# Shaping an antibody Fv against a winged helix-turn-helix regulator

The starting design is an antibody Fv, a heavy and a light variable domain, for which the prediction finds no dependable placement on the target. That target is a winged helix-turn-helix transcriptional regulator from the Terrabacteria group, possibly a single domain of it.

Target sequence: MDPDRASDGWSVLADATRRAIVARLAEGPQAVGQLAAELPVSRSAVSQHLKILKDAGLVSEHAVGTRRIYRLNPTAVAALRDQLDTFWQRAMALYAS

Starting design: VH: EVQLVQSGAELKKPGESLKISCKASGYSSRPYILVWVRQMPGEGLEWMGSILTSESASRYSLSFEGRVTFSVDKSTTTAYLQWSSLKVSDSAIYYCARLEPTFFGFFTLDPWGQGTLVTVSS VL: DIVMTQSPSSLSASVGDRVTITCRASQSIDDSLNWYQQKPGKAPKVLIYAALTLQSGIPSRFSGSGSGSHFTLTISSLQPEDFATYYCQEGGLLGATTFGQGTKVEIK

Computed backbone of the complex, before any changes:
């Protein structure tokens, strides 16, 4: 992931509801209705969060009949994980100092 | 998959020393933070402190500082919790747990060891 | 130091009831709040982290809400296997790792 785009990704993930959506999508692709059934937010709120996640490059959508199925973008997720691993190593070093 | 296996139950008398263990399976050279938690009979979970395995750097809660010692043997991937002089009030279950970063940079305790029951009675 | 205060200390409920447990932090911890379940004789396990995020494998009847200093764990329809003690915990690396005092959920 481009460093500027990774900054956008972490900014988008500052929202707790978007983190919960991403965690559910990590278990497999989901439709808006499936996500809304499992979260304490409205279907329209889930759709707005998914648009923000898609615009940030963290999820993609695929039409299956009349349904829109969302999935994590694996390249974008891997880039964020690499940055988190680096941050974790630095935090552990700071913890020890 | 990492597992934490703790040493067996201990029956001790006041004034005795004790060292209990927490062994990580699936050895890793990657540093991690191990947390010790006390649970007195019928009571909640108390954070005792933590140790960063790569540096053997420990943090203790104020309640336990000076009363226990944490250590790590990297060659056996085993962490230790030690008392120099046990008291009856040390009777409890002692858990070890690994402080684990989540994907989003928050931290949980996962996995937990099965616990070690320590009974101190005269 | 951050103090985590749970309410209630215990409760009794019937299978099928909606159960709500609250956790208050003595200062803002943003979204750094975890929930654990401990059944008798067992080590605790993670239910929810980062205030709202359900751990993989945990049933969807469990949900978290809140941010800042006031958080709620809800069990939408209590099941027999949910009889346990529940703990909140601040989930920051360099902050306090203090647990709430626990909430014991008993089946009526």
């Amino acid at each position: 992931m481009d460093p500027d785009r990774a900054s956008d990704g972490w900014s988008v993930l500052a929202d707790a509801t978007r983190r919960a959506i991403v965690a559910r999508l990590a278990e497999g692709p989901q439709a808006v209705g499936q996500l809304a059934a499992e979260l304490p937010v409205s279907r329209s709120a889930v759709s707005q969060h998914l648009k923000i996640l898609k615009d940030a490059g963290l999820v993609s959508e695929h039409a299956v009949g009349t349904r829109r199925i969302y999935r994590l973008n694996p390249t974008a997720v891997a880039a964020l994980r690499d940055q988190l691993d680096t941050f974790w190593q630095r935090a552990m070093a700071l913890y020890a100092s | 998959e990492v597992q934490l296996v703790q040493s067996g139950a201990e029956l001790k008398k006041p004034g005795e020393s004790l060292k209990i263990s927490c062994k990580a399976s699936g050895y890793s050279s990657r540093p991690y933070i191990l947390v010790w938690v006390r649970q007195m009979p019928g009571e909640g979970l108390e954070w005792m402190g933590s140790i960063l395995t790569s540096e053997s750097a420990s943090r203790y809660s104020l309640s336990f500082e000076g009363r226990v010692t944490f250590s790590v043997d990297k060659s056996t991937t085993t962490a230790y919790l030690q008392w120099s002089s046990l008291k009856v009030s040390d009777s409890a279950i002692y858990y070890c747990a690994r402080l684990e970063p989540t994907f989003f940079g928050f931290f949980t305790l996962d996995p937990w060891g099965q616990g070690t029951l320590v009974t101190v009675s005269s | 130091d951050i103090v985590m205060t749970q309410s209630p200390s215990s409760l009794s409920a019937s299978v099928g009831d909606r159960v709500t447990i609250t956790c208050r932090a003595s200062q803002s911890i943003d979204d750094s709040l975890n929930w654990y379940q401990q059944k008798p004789g067992k080590a605790p396990k993670v239910l929810i982290y980062a205030a709202l995020t359900l751990q993989s494998g945990i049933p969807s009847r469990f949900s978290g809400s809140g941010s800042g200093s006031h958080f709620t764990l809800t069990i939408s329809s209590l099941q027999p296997e949910d009889f346990a003690t529940y703990y909140c915990q601040e989930g920051g690396l360099l902050g306090a790792t203090t647990f709430g005092q626990g909430t014991k959920v008993e089946i009526k």

All structures and outcomes here are computed, and none has been confirmed by experiment. Each variant is built on and compared with the best design so far, called the reference. Binder residues are marked heavy or light and numbered sequentially along each chain, without an antibody numbering scheme.

## The loops around the binding site

What happens with heavy S50->N, a larger polar side chain at a CDR-H2 position with no established contacts? The replacement is predicted to diminish binding and is dropped. The variant has no reliable pose either, so contacts offer no explanation.

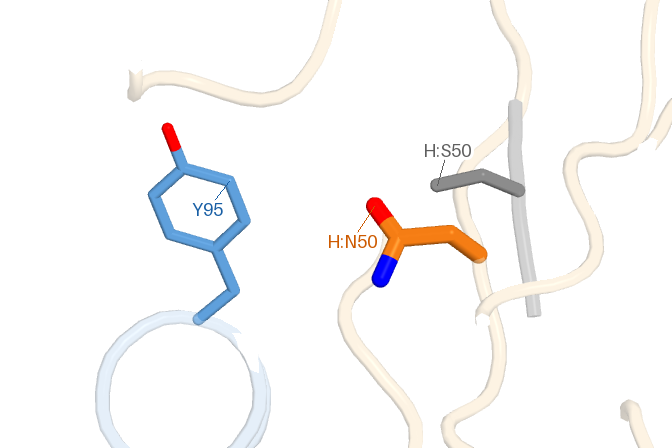
Heavy S50->N with target Y95, showing the old side chain in gray, the new one in orange and the target in blue. In every panel, a dashed line is a polar contact in that particular model; a bond that most other predictions lack is treated as absent in the text.

How does light D31->G fare, removing an acidic CDR-L1 side chain that has no known partner in the starting design? It is predicted to be deleterious. Glycine gives up a charge and loosens the backbone, but with the placement still uncertain, neither effect can be blamed.

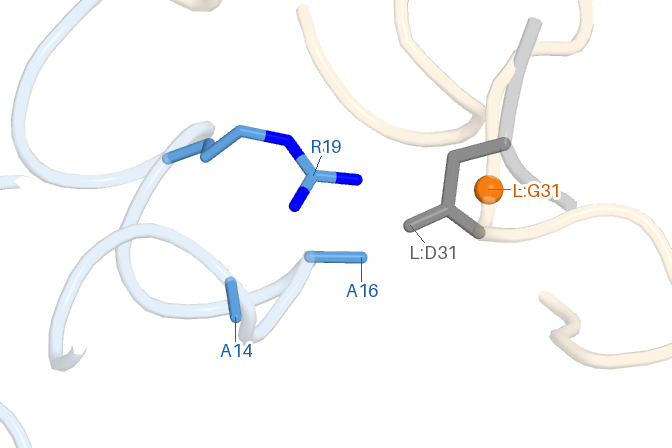
Light D31->G with target A14, A16 and R19.

What about light L52->F, an aromatic ring for a CDR-L2 leucine whose contacts are likewise unknown? This is predicted to diminish binding, and leucine stays. The Fv remains unsettled on the target, leaving the cause open.

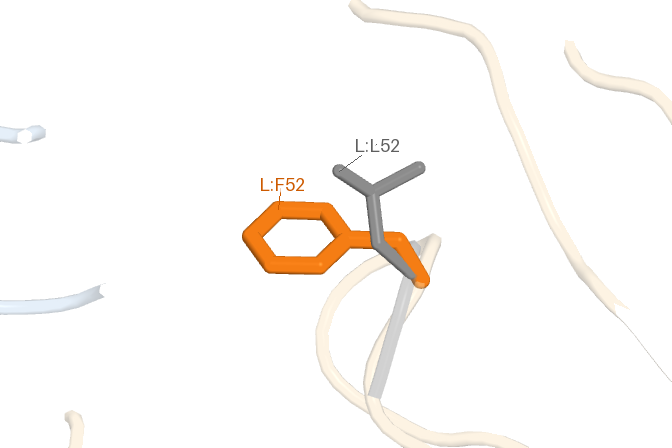
Light L52->F, with the old binder laid onto the new pose and no target residue close enough to draw.

What comes of pairing heavy T102->I with heavy G105->A in CDR-H3, where neither residue has a defined contact? The pair is predicted to be deleterious. It makes the loop more hydrophobic and probably less flexible, yet no convincing pose emerges, and the two effects cannot be separated.

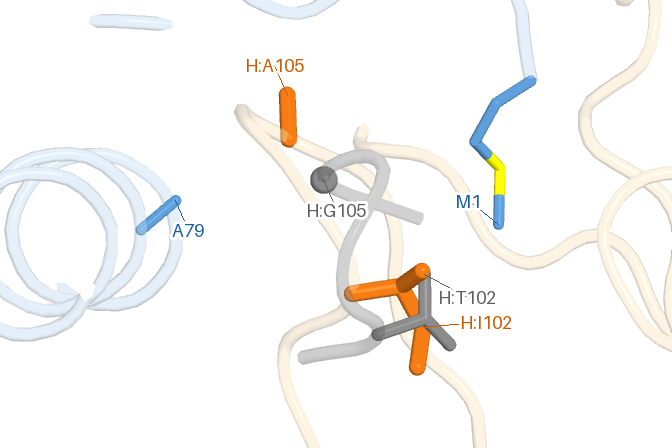
Heavy T102->I and G105->A with target M1 and A79, the old binder laid onto the new pose.

Does it matter if CDR-H1 trades a charge with no assigned partner for a branched hydrocarbon, in heavy R30->I? The replacement is predicted to diminish binding, so the starting design remains the reference. Again there is no trustworthy interface from which to read a reason.

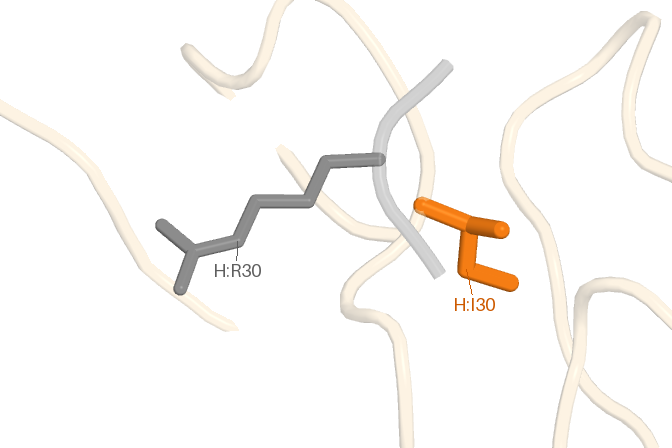
Heavy R30->I, with the old binder laid onto the new pose and no target residue within drawing range.

## CDR-H3 and the surroundings of target R19

What does heavy P101->L do, replacing a CDR-H3 proline that has no established contacts? It is predicted to boost binding, and this variant becomes the reference. The Fv now takes a defined pose, with the leucine against target F87 and W88. A flexible hydrocarbon side chain plausibly fits these aromatic rings well, and removing proline may also free the loop to adopt a suitable shape.

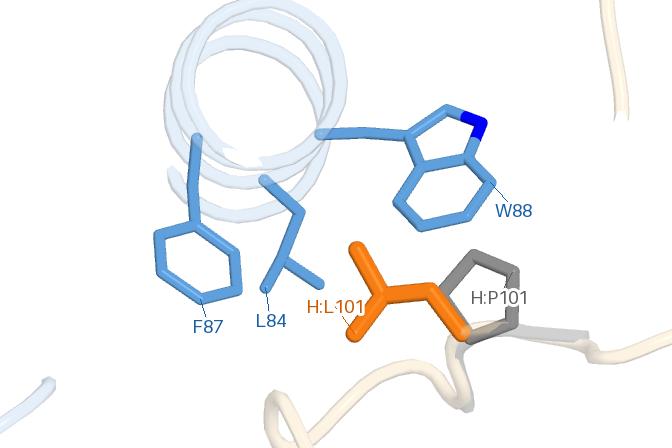
Heavy P101->L with target L84, F87 and W88.

Heavy F106 rests against target R19, so what follows from heavy F106->D? The replacement is predicted to be strongly deleterious, and the defined pose is lost. Aspartate might seem a natural partner for arginine, but an aromatic ring can lie along its side chain and attract its charge. The short carboxylate probably cannot replace that broad surface.

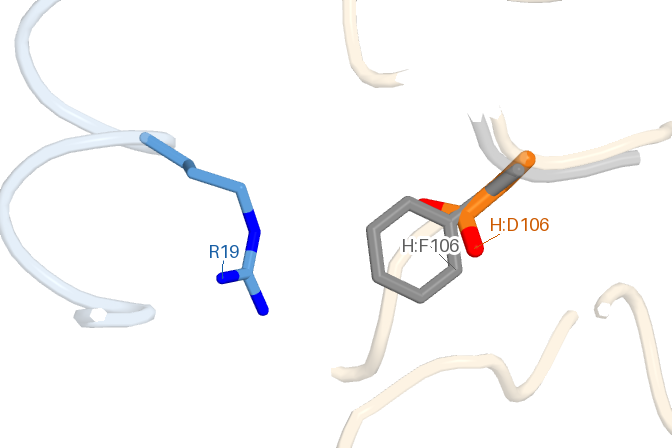
Heavy F106->D with target R19.

Light D31 also lies against target R19 and forms a salt bridge with it; how does light D31->T compare? It is predicted to diminish binding, and aspartate is kept. Threonine hydrogen-bonds to R19 and touches target A16, while light L93 loses target A91 and light L94 loses target L94 and Y95. A neutral hydrogen bond appears to position the light chain less well than the salt bridge. Glycine, the earlier replacement here, also lacks the charge.

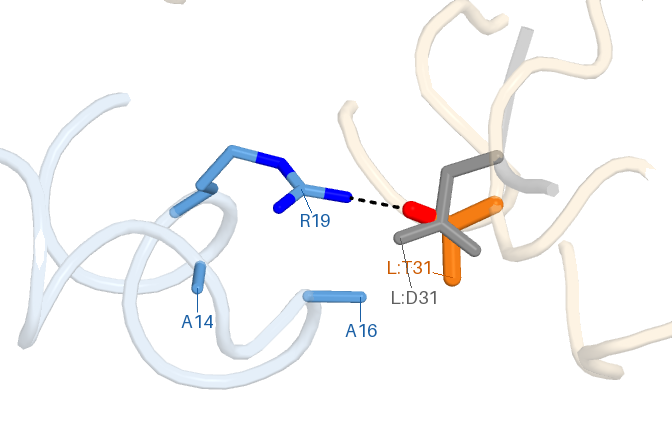
Light D31->T with target A14, A16 and R19.

## The heavy chain on the target's helices

What if heavy L52->P, heavy L101->V and heavy F107->W come together? In the reference, heavy L52 contacts target M92 and Y95, heavy L101 contacts F87 and W88, and heavy F107 also meets W88. The combination is predicted to diminish binding sharply, and no reliable pose remains. Proline could distort CDR-H2, valine has less reach than leucine, and tryptophan may crowd the site, but the variant does not show which matters.

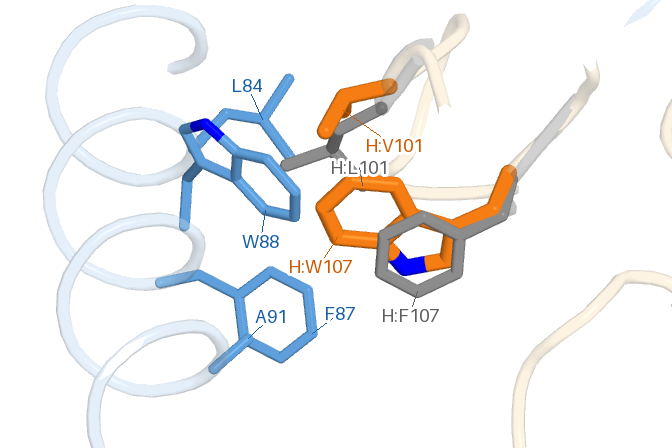
Heavy L101->V and F107->W with target L84, F87, W88 and A91, the variant laid onto the earlier design's pose.

How do heavy S58->V and heavy L101->Y fare, given that the serine only grazes target Y95 and the leucine sits against F87 and W88? Together they are predicted to be highly deleterious, and the placement becomes uncertain. Tyrosine may be too large and rigid for the space leucine occupies, though the valine could contribute as well.

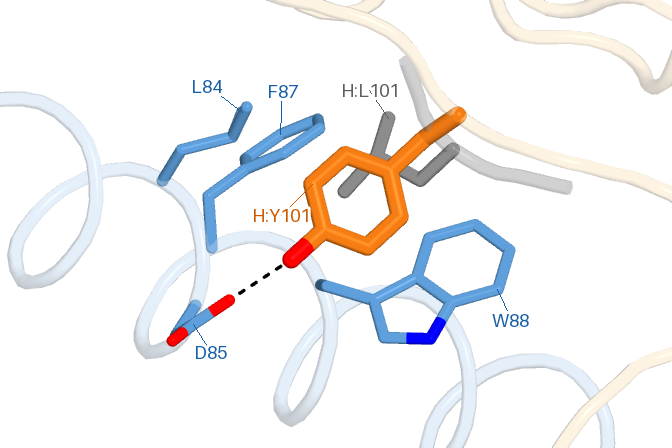
Heavy L101->Y with target L84, D85, F87 and W88.

What is the effect of heavy L101->P with heavy F106->Y, altering the residue on target F87 and W88 and the one on R19? The pair is predicted to diminish binding greatly, with no dependable pose. Restoring proline undoes the replacement that first gave a defined interface, which likely explains part of the loss. The cost of tyrosine's added hydroxyl is not tested alone.

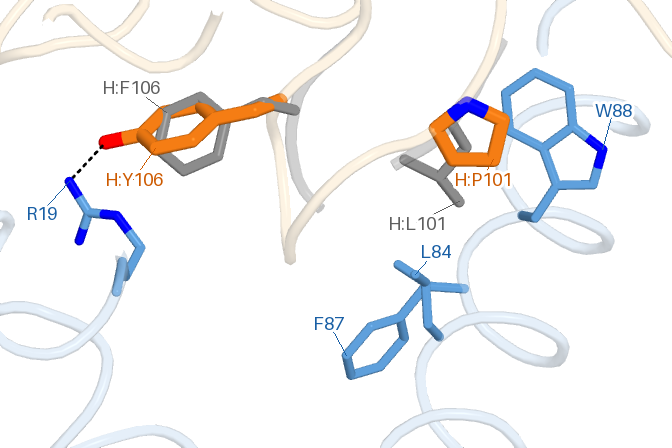
Heavy L101->P and F106->Y with target R19, L84, F87 and W88.

In CDR-H1, heavy R30 brushes target D85 and W88 while heavy I33 nestles against W88 and Y95; what do heavy R30->K and heavy I33->W do? They are predicted to be strongly deleterious, and the Fv no longer settles in place. Lysine keeps the positive charge, so the much bulkier tryptophan between two target rings is the likelier cause, although neither replacement is isolated.

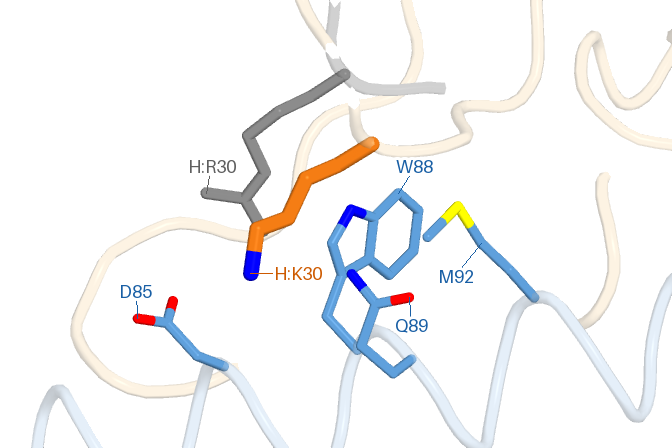
Heavy R30->K with target D85, W88, Q89 and M92, the variant laid onto the earlier design's pose.

And heavy L101->P alongside heavy D110->S, which changes the contact with target F87 and W88 plus an aspartate that has no stable target partner? This variant is predicted to diminish binding and is set aside. As in every design here with proline at heavy 101, the pose is unresolved. That points to the missing leucine and says little about the serine.

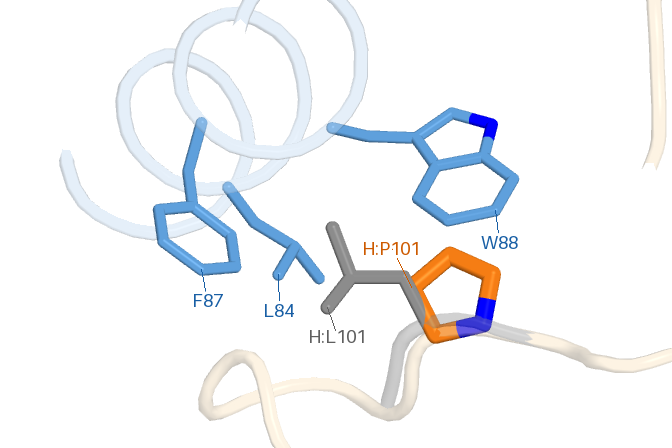
Heavy L101->P with target L84, F87 and W88.

What changes with heavy F107->M, where the phenylalanine ring lies against target W88? The replacement is predicted to be deleterious. Methionine still reaches W88, and light S56 gains a hydrogen bond to target E27. However, heavy S50 loses its backbone hydrogen bond with target Y95, and light L94 loses target L94. The rigid ring may brace the interface in a way that a flexible chain does not.

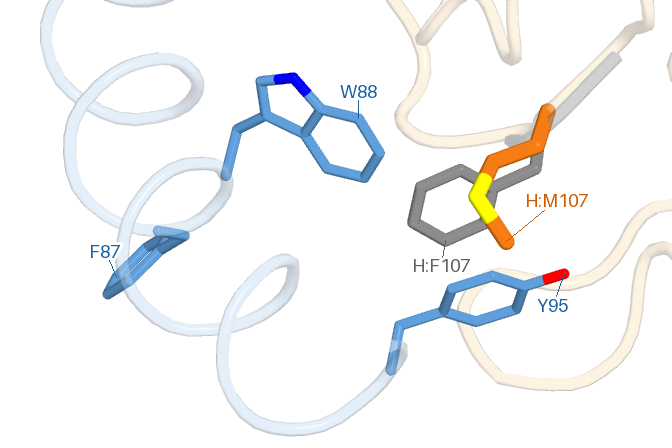
Heavy F107->M with target F87, W88 and Y95.

What results from heavy S58->T with heavy F103->D, when the serine is at the fringe of target Y95 and the phenylalanine covers V77, L80 and L84? The pair is predicted to diminish binding severely, and the pose is lost. Putting a charge against three hydrocarbon side chains is the probable cause, since it would shed water without finding a partner. The milder threonine replacement cannot be excluded.

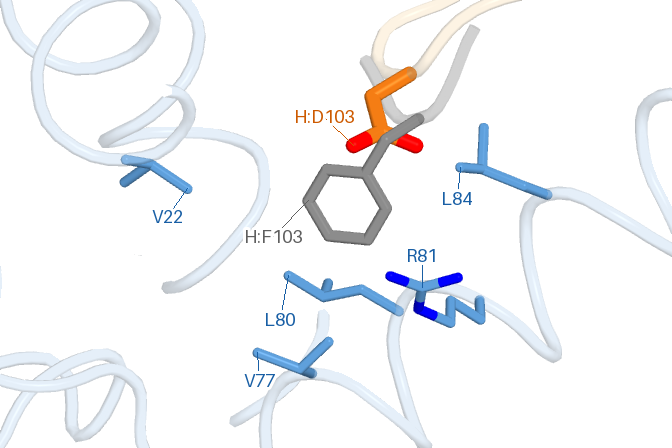
Heavy F103->D with target V22, V77, L80, R81 and L84, the variant laid onto the earlier design's pose.

## Heavy position 33 and the light-chain loops

How do heavy I33->L, light L52->I and light T53->I act together? Beforehand, heavy I33 contacts target W88 and Y95, light L52 contacts A16, and light T53 only skims R19, A20 and A23. The combination is predicted to be beneficial and becomes the reference.

Heavy L33 now meets target M92 and Y95, light I52 keeps A16, and light I53 settles against R19. Heavy P31 also gains a backbone hydrogen bond to target W88, and heavy A57 reaches A96. Isoleucine at light 53 may suit the hydrocarbon stem of the arginine better than threonine, but the credit belongs to the set.

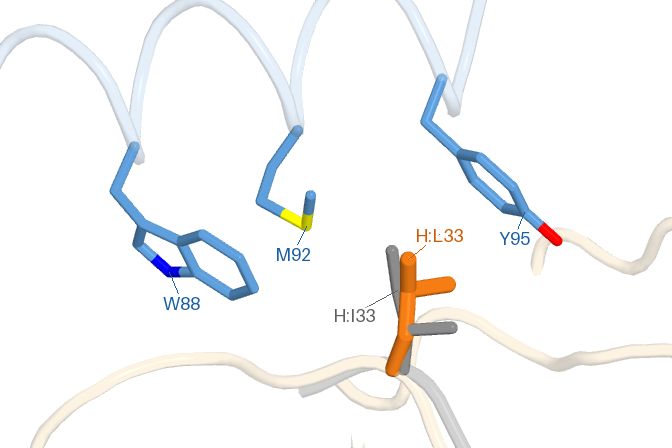
Heavy I33->L with target W88, M92 and Y95.

Light L54 makes only glancing contact with target R24, so what does light L54->Q bring? It is predicted to be neutral, and the reference keeps leucine. Glutamine touches R24 just as lightly, while heavy A57 picks up target Y95. This position probably lies at the exposed rim, where either a polar or a hydrophobic side chain can fit.

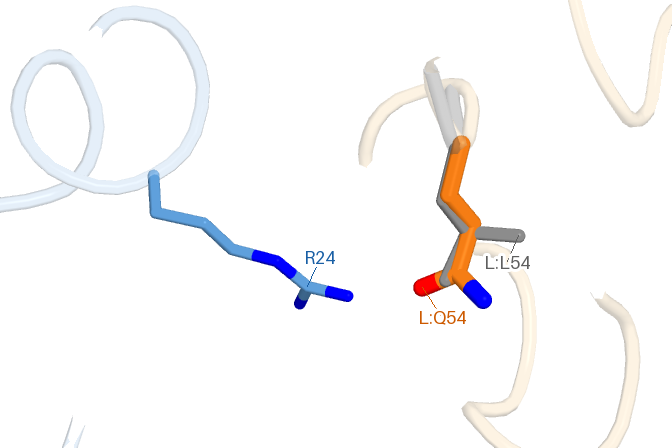
Light L54->Q with target R24.

What happens when heavy L33->I is combined with light L93->E, the former leucine lying on target M92 and Y95 and the latter on A91 and M92? The pair is predicted to boost binding and is carried forward.

Heavy I33 returns to target W88 and Y95, while light E93 has no lasting target contact. Heavy I51 gains a backbone hydrogen bond with target Y95, heavy A57 contacts that tyrosine, and light I52 reaches A20. Meanwhile heavy R30 loses its salt bridge to target D85 and its contact with W88, and heavy P31 loses its hydrogen bond to W88. The binder may be seating more closely around Y95, but these mixed changes do not clearly explain the gain or assign it to either replacement.

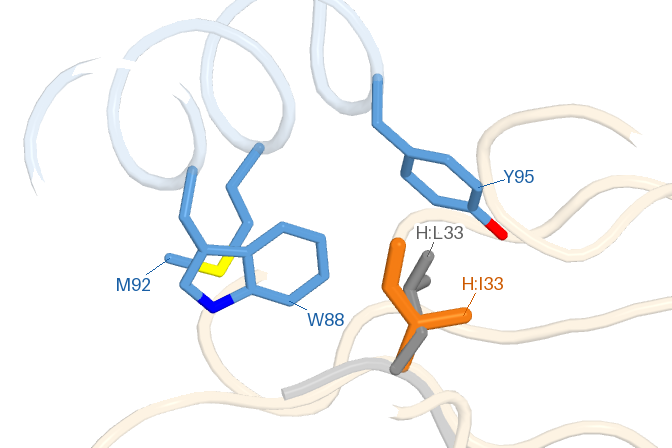
Heavy L33->I with target W88, M92 and Y95.

## The resulting interface

That variant is the best design overall. It differs from the start by heavy P101->L and light L52->I, T53->I and L93->E. It is predicted to bind far better than the start, with moderate confidence in the modelled interface.

Final design: VH: EVQLVQSGAELKKPGESLKISCKASGYSSRPYILVWVRQMPGEGLEWMGSILTSESASRYSLSFEGRVTFSVDKSTTTAYLQWSSLKVSDSAIYYCARLELTFFGFFTLDPWGQGTLVTVSS VL: DIVMTQSPSSLSASVGDRVTITCRASQSIDDSLNWYQQKPGKAPKVLIYAAIILQSGIPSRFSGSGSGSHFTLTISSLQPEDFATYYCQEGGELGATTFGQGTKVEIK

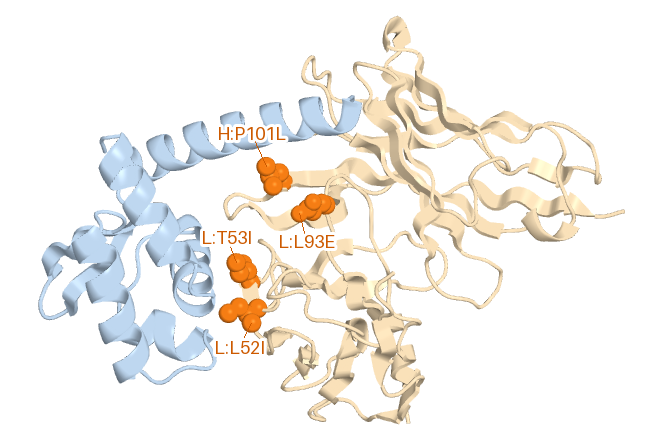
The whole final complex, with the target in pale blue, the binder in pale orange and side chains that differ from the start as orange spheres.

What does this target want from a binder? The predictions favor well-fitted hydrophobic side chains on its helices, supplied mainly by CDR-H3. Leucine at heavy 101, against target L84, F87 and W88, has the clearest support. Phenylalanine is favored at heavy 106 on target R19 and at heavy 107 on W88. Heavy F103 covers target V77, L80 and R81, while heavy F104, which is never varied, covers L13, R19, V22 and A23.

Target Y95 is another focus. Heavy I33, L52 and A57 and light L94 surround it with aliphatic side chains, and heavy S50, I51 and R59 provide hydrogen bonds. Around target R19, the predictions favor an acidic residue at light 31, with isoleucines at light 52 and 53 accepted as part of a beneficial set. Light 54 tolerates glutamine, and light 93 need not touch the target.

The predictions argue against proline at heavy 101, losing the ring at heavy 106 or 107, and removing the charge at light 31. Less certainly, because these replacements come only in combinations, they disfavor a charge at heavy 103, proline at heavy 52, and larger aromatic side chains at heavy 33, 101 or 107.